The target was a KTSC domain-containing protein.

Target sequence: MQTLEINSRNISHVLYQHLLLTVVLRTGERFIYKLIEASTFKDFIDSADRDKFYRSHIEANKKFKRIQLFV

Starting nanobody, numbered sequentially along the chain: QVQLVESGGGMVQPGGSLRLSCAASGFIFNNAFESWVRRAPGKGPEWVSDIDVESGESWYADSVKGRFTISRDNAKNTLYLQMNSLKPEDTALYYCARIDFLPYDFDEHWGQGTQVTVSS

A model of the two together, with the target as the first chain:
């Protein structure tokens, strides 16, 4: 999978490959999360509220290594 | 070891146009994401535009949509930003950035920046 446009309240677009999830927020912040399983990514994309899923299941989950790309 | 060199900045009046270039050299892989990011005086960095190097698909910040166009010359490994209808608030140091995706990891590369100044 390459890049997917989200256009939610908070998320512009994401990229997923090789257990890496890149998230570009509408604020301009960009993060890479490591160790994101393909099933977690699929659940994220298929969720009814992608902003809520992102906050509760990805951002809040300490097992996913988060790296801020632009600082 | 990837090197990025921006060029094309300068001074223009409001409503003017500029085209920025970012030449990439070294070992260049297509599994990559390239970006323009700008830093205005007294402000933190602001993402401007992204391009997926493999697909050519692109995205823009709301503040530049319809005015800026990101593109890439794959034969030259050169990223472009066509900036039209420039405004004083577009004044910033513009960087190109590149993320190379590896299995389970990534490398991040930045250029030195090129200054764009929009004033009458």
């Amino acid at each position: 999978m390459q890049t997917l446009e989200i256009n939610s309240r908070n998320i512009s677009h994401v990229l997923y490959q090789h257990l890496l999830l890149t998230v570009v927020l509408r604020t301009g912040e960009r993060f890479i999360y490591k160790l994101i399983e393909a099933s977690t990514f699929k659940d994220f994309i298929d969720s009814a509220d992608r902003d809520k899923f992102y906050r509760s299941h990805i951002e809040a989950n300490k097992k996913f290594k988060r790296i801020q790309l632009f600082v | 070891q990837v090197q990025l060199v921006e060029s094309g900045g300068g001074m223009v009046q409001p409503g003017g146009s500029l085209r920025l270039s970012c030449a990439a050299s070294g070992f260049i892989f297509n599994n990559a994401f390239e970006s323009w990011v700008r830093r205005a005086p007294g402000k933190g960095p602001e993402w401007v535009s992204d391009i997926d190097v493999e697909s050519g698909e692109s995205w823009y910040a709301d503040s530049v949509k319809g005015r800026f166009t990101i593109s890439r010359d794959n034969a030259k490994n050169t990223l472009y930003l066509q900036m039209n209808s420039l405004k004083p608030e577009d004044t910033a140091l513009y960087y190109c950035a590149r993320i190379d995706f590896l299995p389970y990891d990534f490398d991040e590369h930045w250029g030195q920046g090129t200054q764009v100044t929009v004033s009458s």

Every structure and every effect on binding reported here came from computation, and none was measured experimentally.

The first design put histidine in place of the binder's Asp50, methionine in place of Trp59 and valine in place of Ile99. The predicted verdict on binding: greatly worsened. On the target, Asp50 had bonded to His13 and Arg30, Trp59 had covered Thr3, Glu5 and His13, and Ile99 had touched Leu69. The variant could not be placed reliably, and no single edit could be blamed.

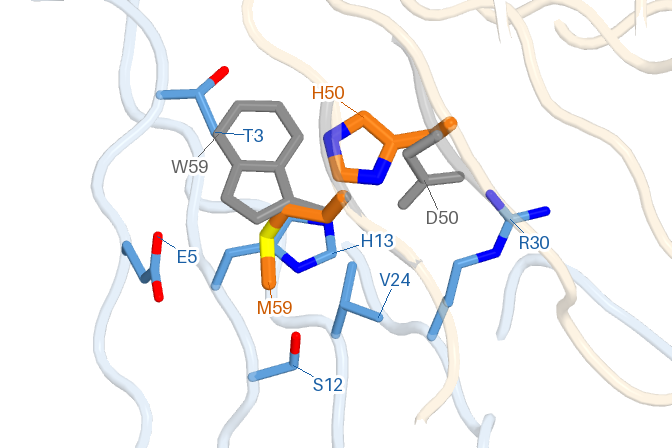
Histidine in place of Asp50 and methionine in place of Trp59, overlaid on the parent pose near target Thr3, His13 and Arg30, with old side chains gray, new ones orange and target residues blue. Here and below, any dashes link polar atoms that lie close in one sampled model; the discussion ignores those that don't recur across predictions.

The design with only valine in place of Ile99 was expected to bind more tightly than the parent sequence. The smaller CDR3 side chain kept target Leu69 and also met Phe70, suggesting a better fit against this hydrophobic pair. This became the parent sequence.

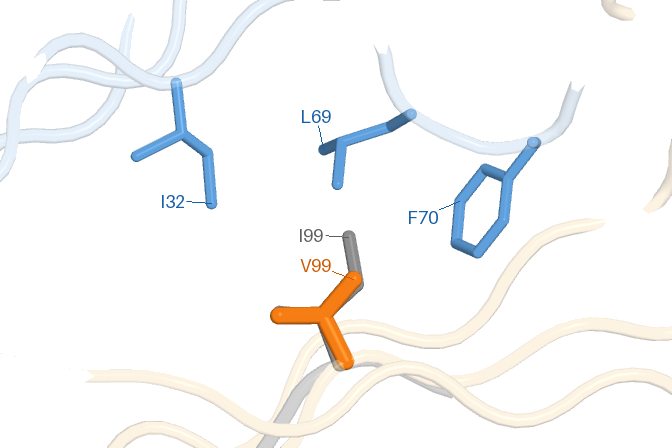
Valine in place of Ile99, near target Ile32, Leu69 and Phe70.

Bearing glutamine in place of Asp50, the binder was predicted to bind far less strongly. No dependable pose emerged. A neutral amide could not keep this CDR2 position's salt bridge to target Arg30, which may have mattered with these particular neighbors.

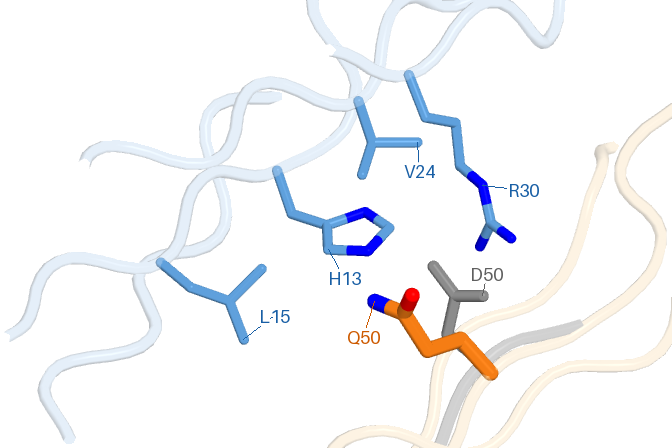
Glutamine in place of Asp50, overlaid on the parent pose near target His13, Val24 and Arg30.

Arginine in place of Phe106 sharply weakened modelled binding. The CDR3 ring had rested against target Ile32, Lys34, Ile67 and Leu69. The new pose was uncertain, but a positive charge probably suited neither the hydrophobic patch nor its lysine.

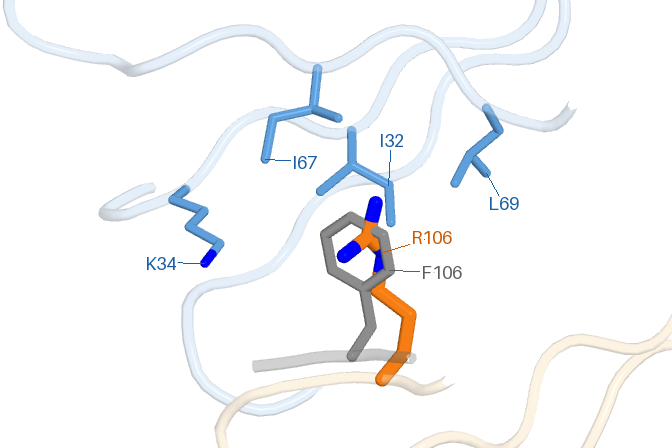
Arginine in place of Phe106, near target Ile32, Lys34, Ile67 and Leu69.

The change to serine in place of Trp59 badly hurt predicted binding. In the parent sequence, this CDR2 tryptophan lay across target Thr3 and His13. Serine reached only His13, and was probably too small to cover the strand surface.

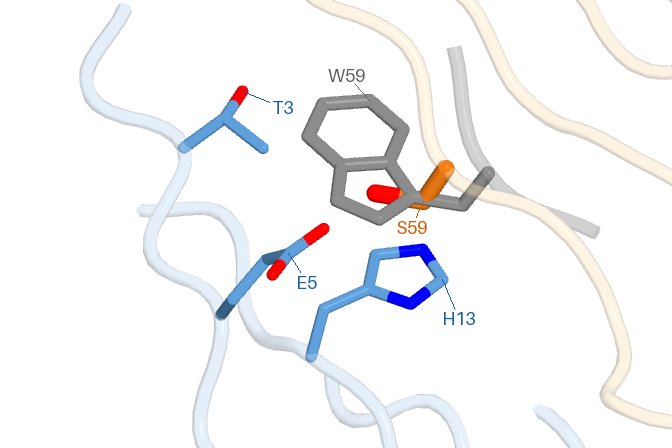
Serine in place of Trp59, near target Thr3, Glu5 and His13.

With tyrosine in place of Glu108, recognition of the target was expected to deteriorate. The CDR3 glutamate had touched target Leu69 and Phe70 and hydrogen-bonded to the Phe70 backbone. Tyrosine kept only Leu69, and binder Val99 lost both target residues, suggesting that the ring disturbed nearby packing.

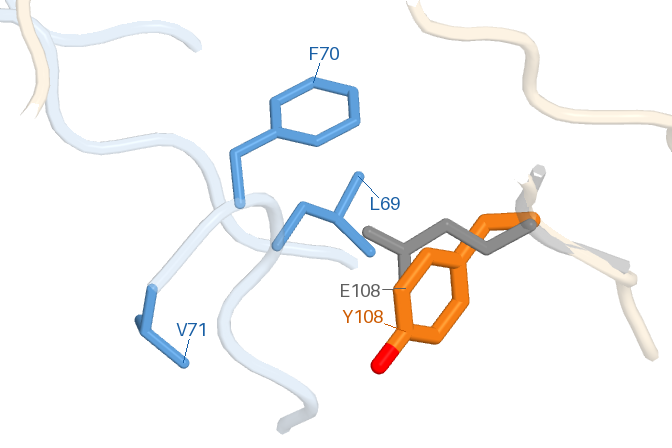
Tyrosine in place of Glu108, near target Leu69, Phe70 and Val71.

For leucine in place of Asp52 and tyrosine in place of Leu102, the computed verdict was improved binding. In CDR2, position 52 traded a hydrogen bond to target Thr3 for hydrophobic contact with Leu15. Binder Glu57 took over the Thr3 bond, binder Trp59 also reached Leu15, and contacts around target Phe70 rearranged. Position 102 only grazed target His18 and Leu20 before and after, so Leu52 seemed the likelier contributor, though it was not tested alone. Both edits were carried forward.

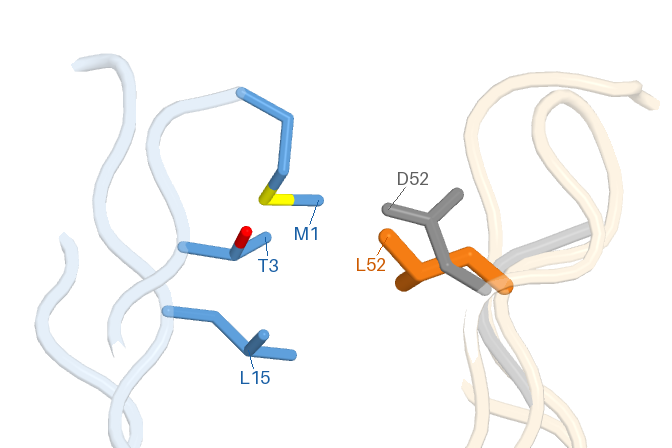
Leucine in place of Asp52, near target Met1, Thr3 and Leu15.

The design with leucine in place of Phe101 was expected to bind less tightly than the parent sequence. The CDR3 ring had spanned target Met1, Gln17 and Leu20, whereas leucine retained only Met1. Hydrophobicity apparently did not suffice without the ring's reach.

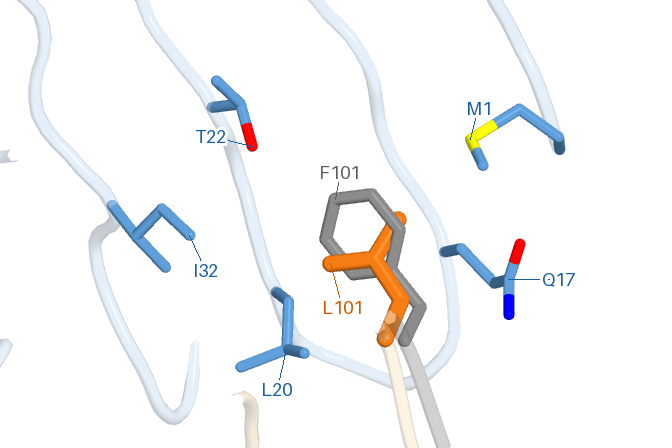
Leucine in place of Phe101, near target Met1, Gln17 and Leu20.

Bearing arginine in place of Tyr104, asparagine in place of Asp105 and histidine in place of Phe106, the binder was predicted to bind much less strongly. Position 104 kept target Leu19 but lost His18, the salt bridge from 105 to target Lys34 became a hydrogen bond, and 106 held only target Ile32 and Ile67. Any of these CDR3 losses could have contributed.

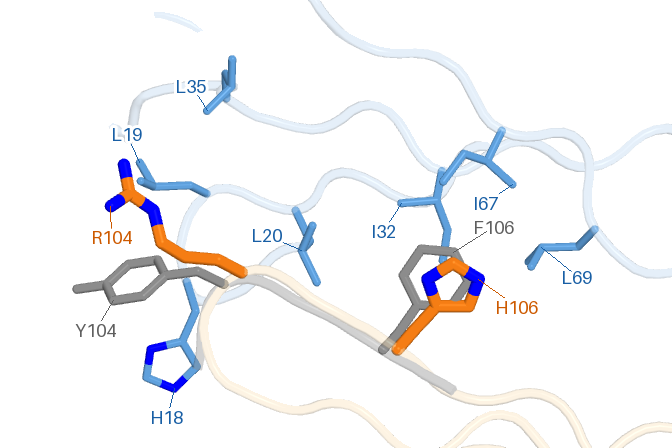
Histidine in place of Phe106 and arginine in place of Tyr104, near target His18, Leu19, Ile32 and Ile67.

Aspartate in place of Ser35, serine in place of Asp50 and methionine in place of Asp105 greatly weakened computed binding. The edits removed the salt-bridge partners of target Arg30 and Lys34, along with the CDR1 hydroxyl that had bonded to Arg30. Without a trustworthy pose, the role of the new aspartate remained unclear.

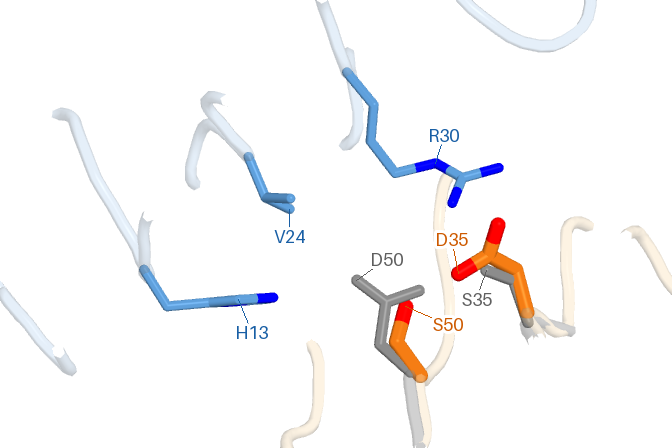
Serine in place of Asp50 and aspartate in place of Ser35, overlaid on the parent pose near target His13, Val24 and Arg30.

The combined change to leucine in place of Phe33, glutamine in place of Asp50 and leucine in place of Glu57 helped predicted binding. In CDR1, Leu33 kept target Leu15 but gave up Thr22. Gln50 preserved the hydrogen bond to target His13 and leaned on Val24, while Leu57 replaced a hydrogen bond to target Thr3 with packing. Target Arg30 lost its salt bridge to position 50 but gained one to binder Glu108, and binder Trp47 gained a hydrogen bond to the backbone of target Leu25. This compensation might explain why glutamine, so costly alone, was accommodated here. All three edits entered the parent sequence.

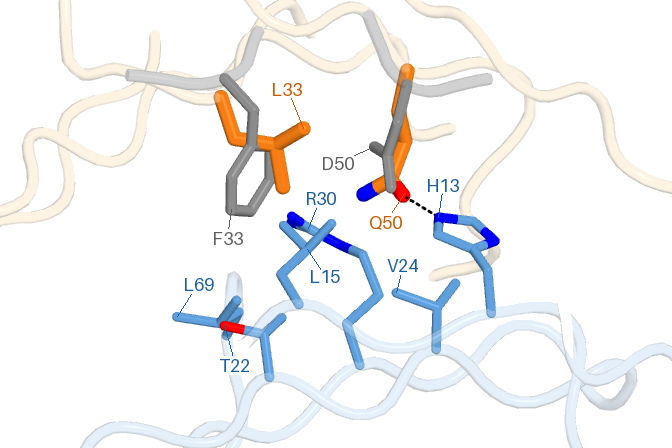
Glutamine in place of Asp50 and leucine in place of Phe33, near target His13, Leu15, Val24 and Arg30.

With leucine in place of Ile28, recognition was expected to continue essentially unaltered. Neither CDR1 side chain made lasting contact with the target, and the edit was not kept.

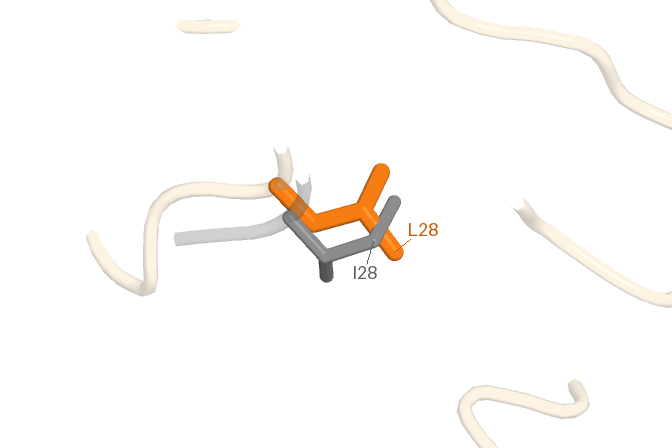
Leucine in place of Ile28, with no target residue close enough to draw.

For histidine in place of Asn31, the predicted verdict was much weaker binding. This CDR1 position kept its hydrogen bond to target Gln17 and added contact with Met1, so local contacts did not explain the drop. Elsewhere, framework Pro45 lost target Phe70 and framework Trp47 lost target Ser12 and His13, possibly an indirect cost of the larger residue.

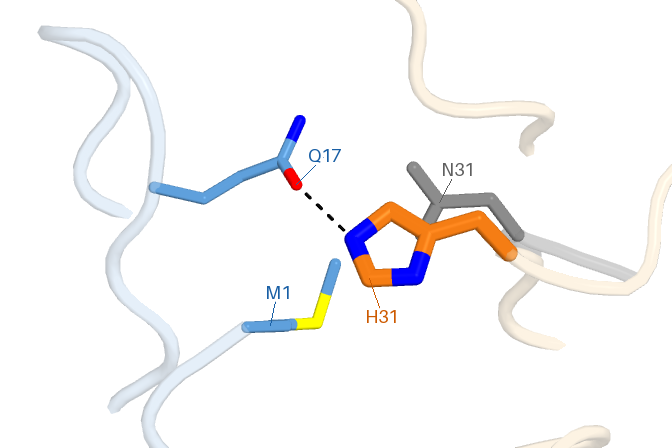
Histidine in place of Asn31, near target Met1 and Gln17.

The design with leucine in place of Trp59, proline in place of Phe101 and leucine in place of Tyr104 was expected to bind far less tightly than the parent sequence. Leu59 lost target Glu5 and His13, Pro101 met target Leu20 instead of Met1 and Gln17, and Leu104 found no stable partner. The binder shifted on the target, suggesting that the aromatic rings had collectively helped position it.

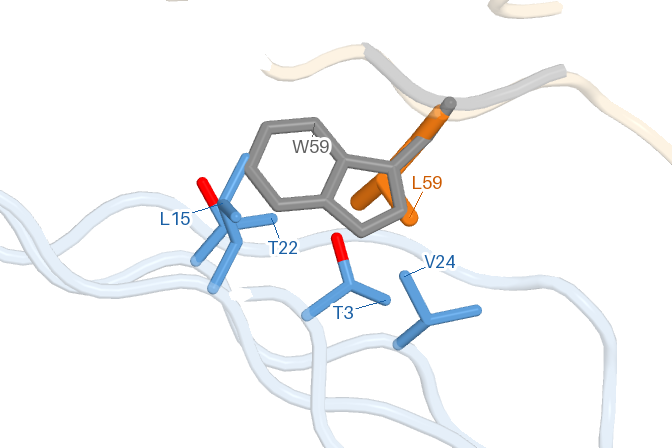
Leucine in place of Trp59, with the parent binder overlaid on the new pose near target Thr3, Leu15, Thr22 and Val24.

Bearing leucine in place of Phe29, aspartate in place of Gln50 and tryptophan in place of Asp105, the binder was modelled as binding less strongly. Asp50 regained the salt bridge to target Arg30, but Trp105 gave up the one to target Lys34 and merely brushed Leu20. Binder Trp47 also lost hydrogen bonds to the target backbone at Leu25 and Gly28. Position 29 had no persistent target contact either way. The losses apparently outweighed the restored charge pair.

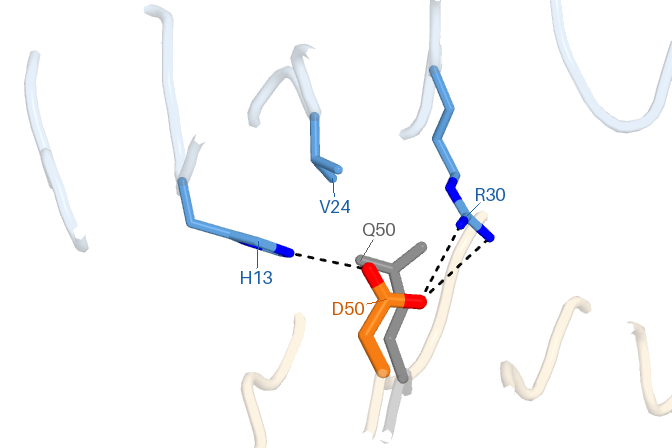
Aspartate in place of Gln50, near target His13, Val24 and Arg30.

Aspartate in place of Gln50, glutamine in place of Leu57 and phenylalanine in place of Glu108 weakened predicted binding. Asp50 paired with target Arg30 and Gln57 hydrogen-bonded to target Thr3, but Phe108 lost target Arg30 and Phe70, keeping only Leu69. As with tyrosine at 108, binder Val99 came away from Leu69, again hinting that a ring fitted poorly there.

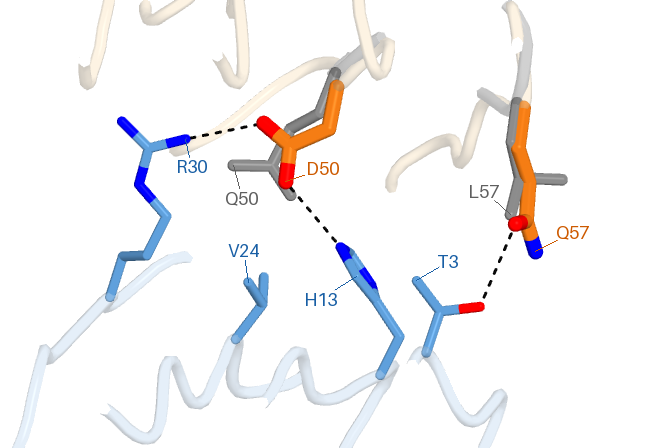
Aspartate in place of Gln50 and glutamine in place of Leu57, near target Thr3, His13 and Arg30.

The change to tyrosine in place of Trp59 and aspartate in place of Glu108 severely hurt computed binding. No reliable pose was found. Both edits preserved chemical class but shortened reach, which may have mattered for spanning target Thr3, Glu5, His13 and Leu15 from position 59, or linking target Arg30 and Phe70 from 108.

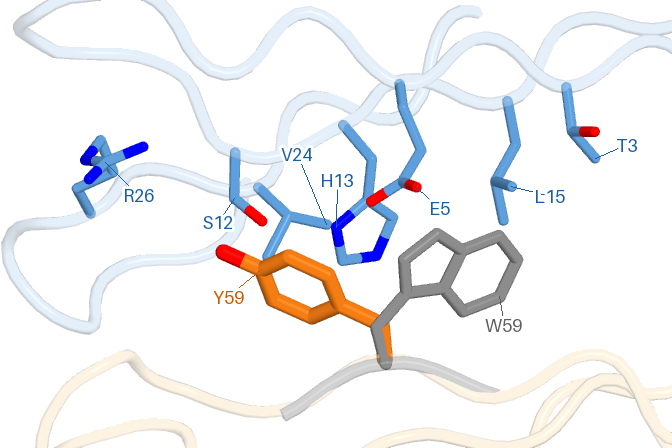
Tyrosine in place of Trp59, overlaid on the parent pose near target Thr3, Glu5, His13 and Leu15.

With threonine in place of Asn31 and serine in place of Pro103, recognition was expected to deteriorate sharply. Asn31 had hydrogen-bonded to target Gln17, while Pro103 had scarcely met target His18 but may have stiffened CDR3. The variant's placement was uncertain, and the two effects could not be separated.

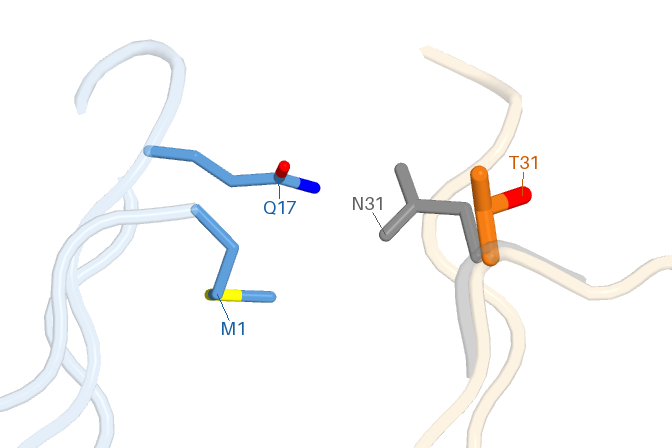
Threonine in place of Asn31, overlaid on the parent pose near target Met1 and Gln17.

The best design overall carried Leu33, Gln50, Leu52, Leu57, Val99 and Tyr102. It was predicted to bind far better than the starting nanobody, with a confidently modelled interface.

Final sequence: QVQLVESGGGMVQPGGSLRLSCAASGFIFNNALESWVRRAPGKGPEWVSQILVESGLSWYADSVKGRFTISRDNAKNTLYLQMNSLKPEDTALYYCARVDFYPYDFDEHWGQGTQVTVSS

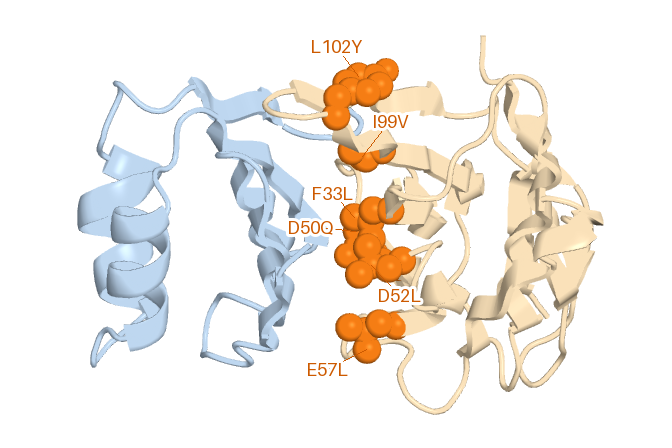
The final complex, with the target pale blue, the binder pale orange and side chains differing from the start as orange spheres.

The predictions favored a binder that covered this target with large aromatic side chains: Trp59 over target Thr3, Glu5, His13 and Leu15, Phe101 against target Met1 and Gln17, and Phe106 on the patch around target Ile32 and Ile67. Tyr104 lay against target His18 and Leu19 but was never edited alone. The unedited framework supplied Trp47 near target Val24, and Val37, Pro45, Tyr95 and Trp110 around target Phe70. Compact valine was preferred at binder position 99, while leucines at 33, 52 and 57 were favored only as parts of combined edits.

Among polar residues, the predictions favored keeping Asn31 opposite target Gln17, an acid at 105 for target Lys34, and glutamate at 108 for target Arg30 and the Phe70 backbone, though the evidence for 105 came only from combined edits. Position 50 suited a hydrogen-bond partner for target His13, with glutamine favored only in a combination where another acid met Arg30. The edits to avoid were those that shrank the contacting aromatics, put a positive charge at 106 or a ring at 108, or removed a salt bridge without replacing it.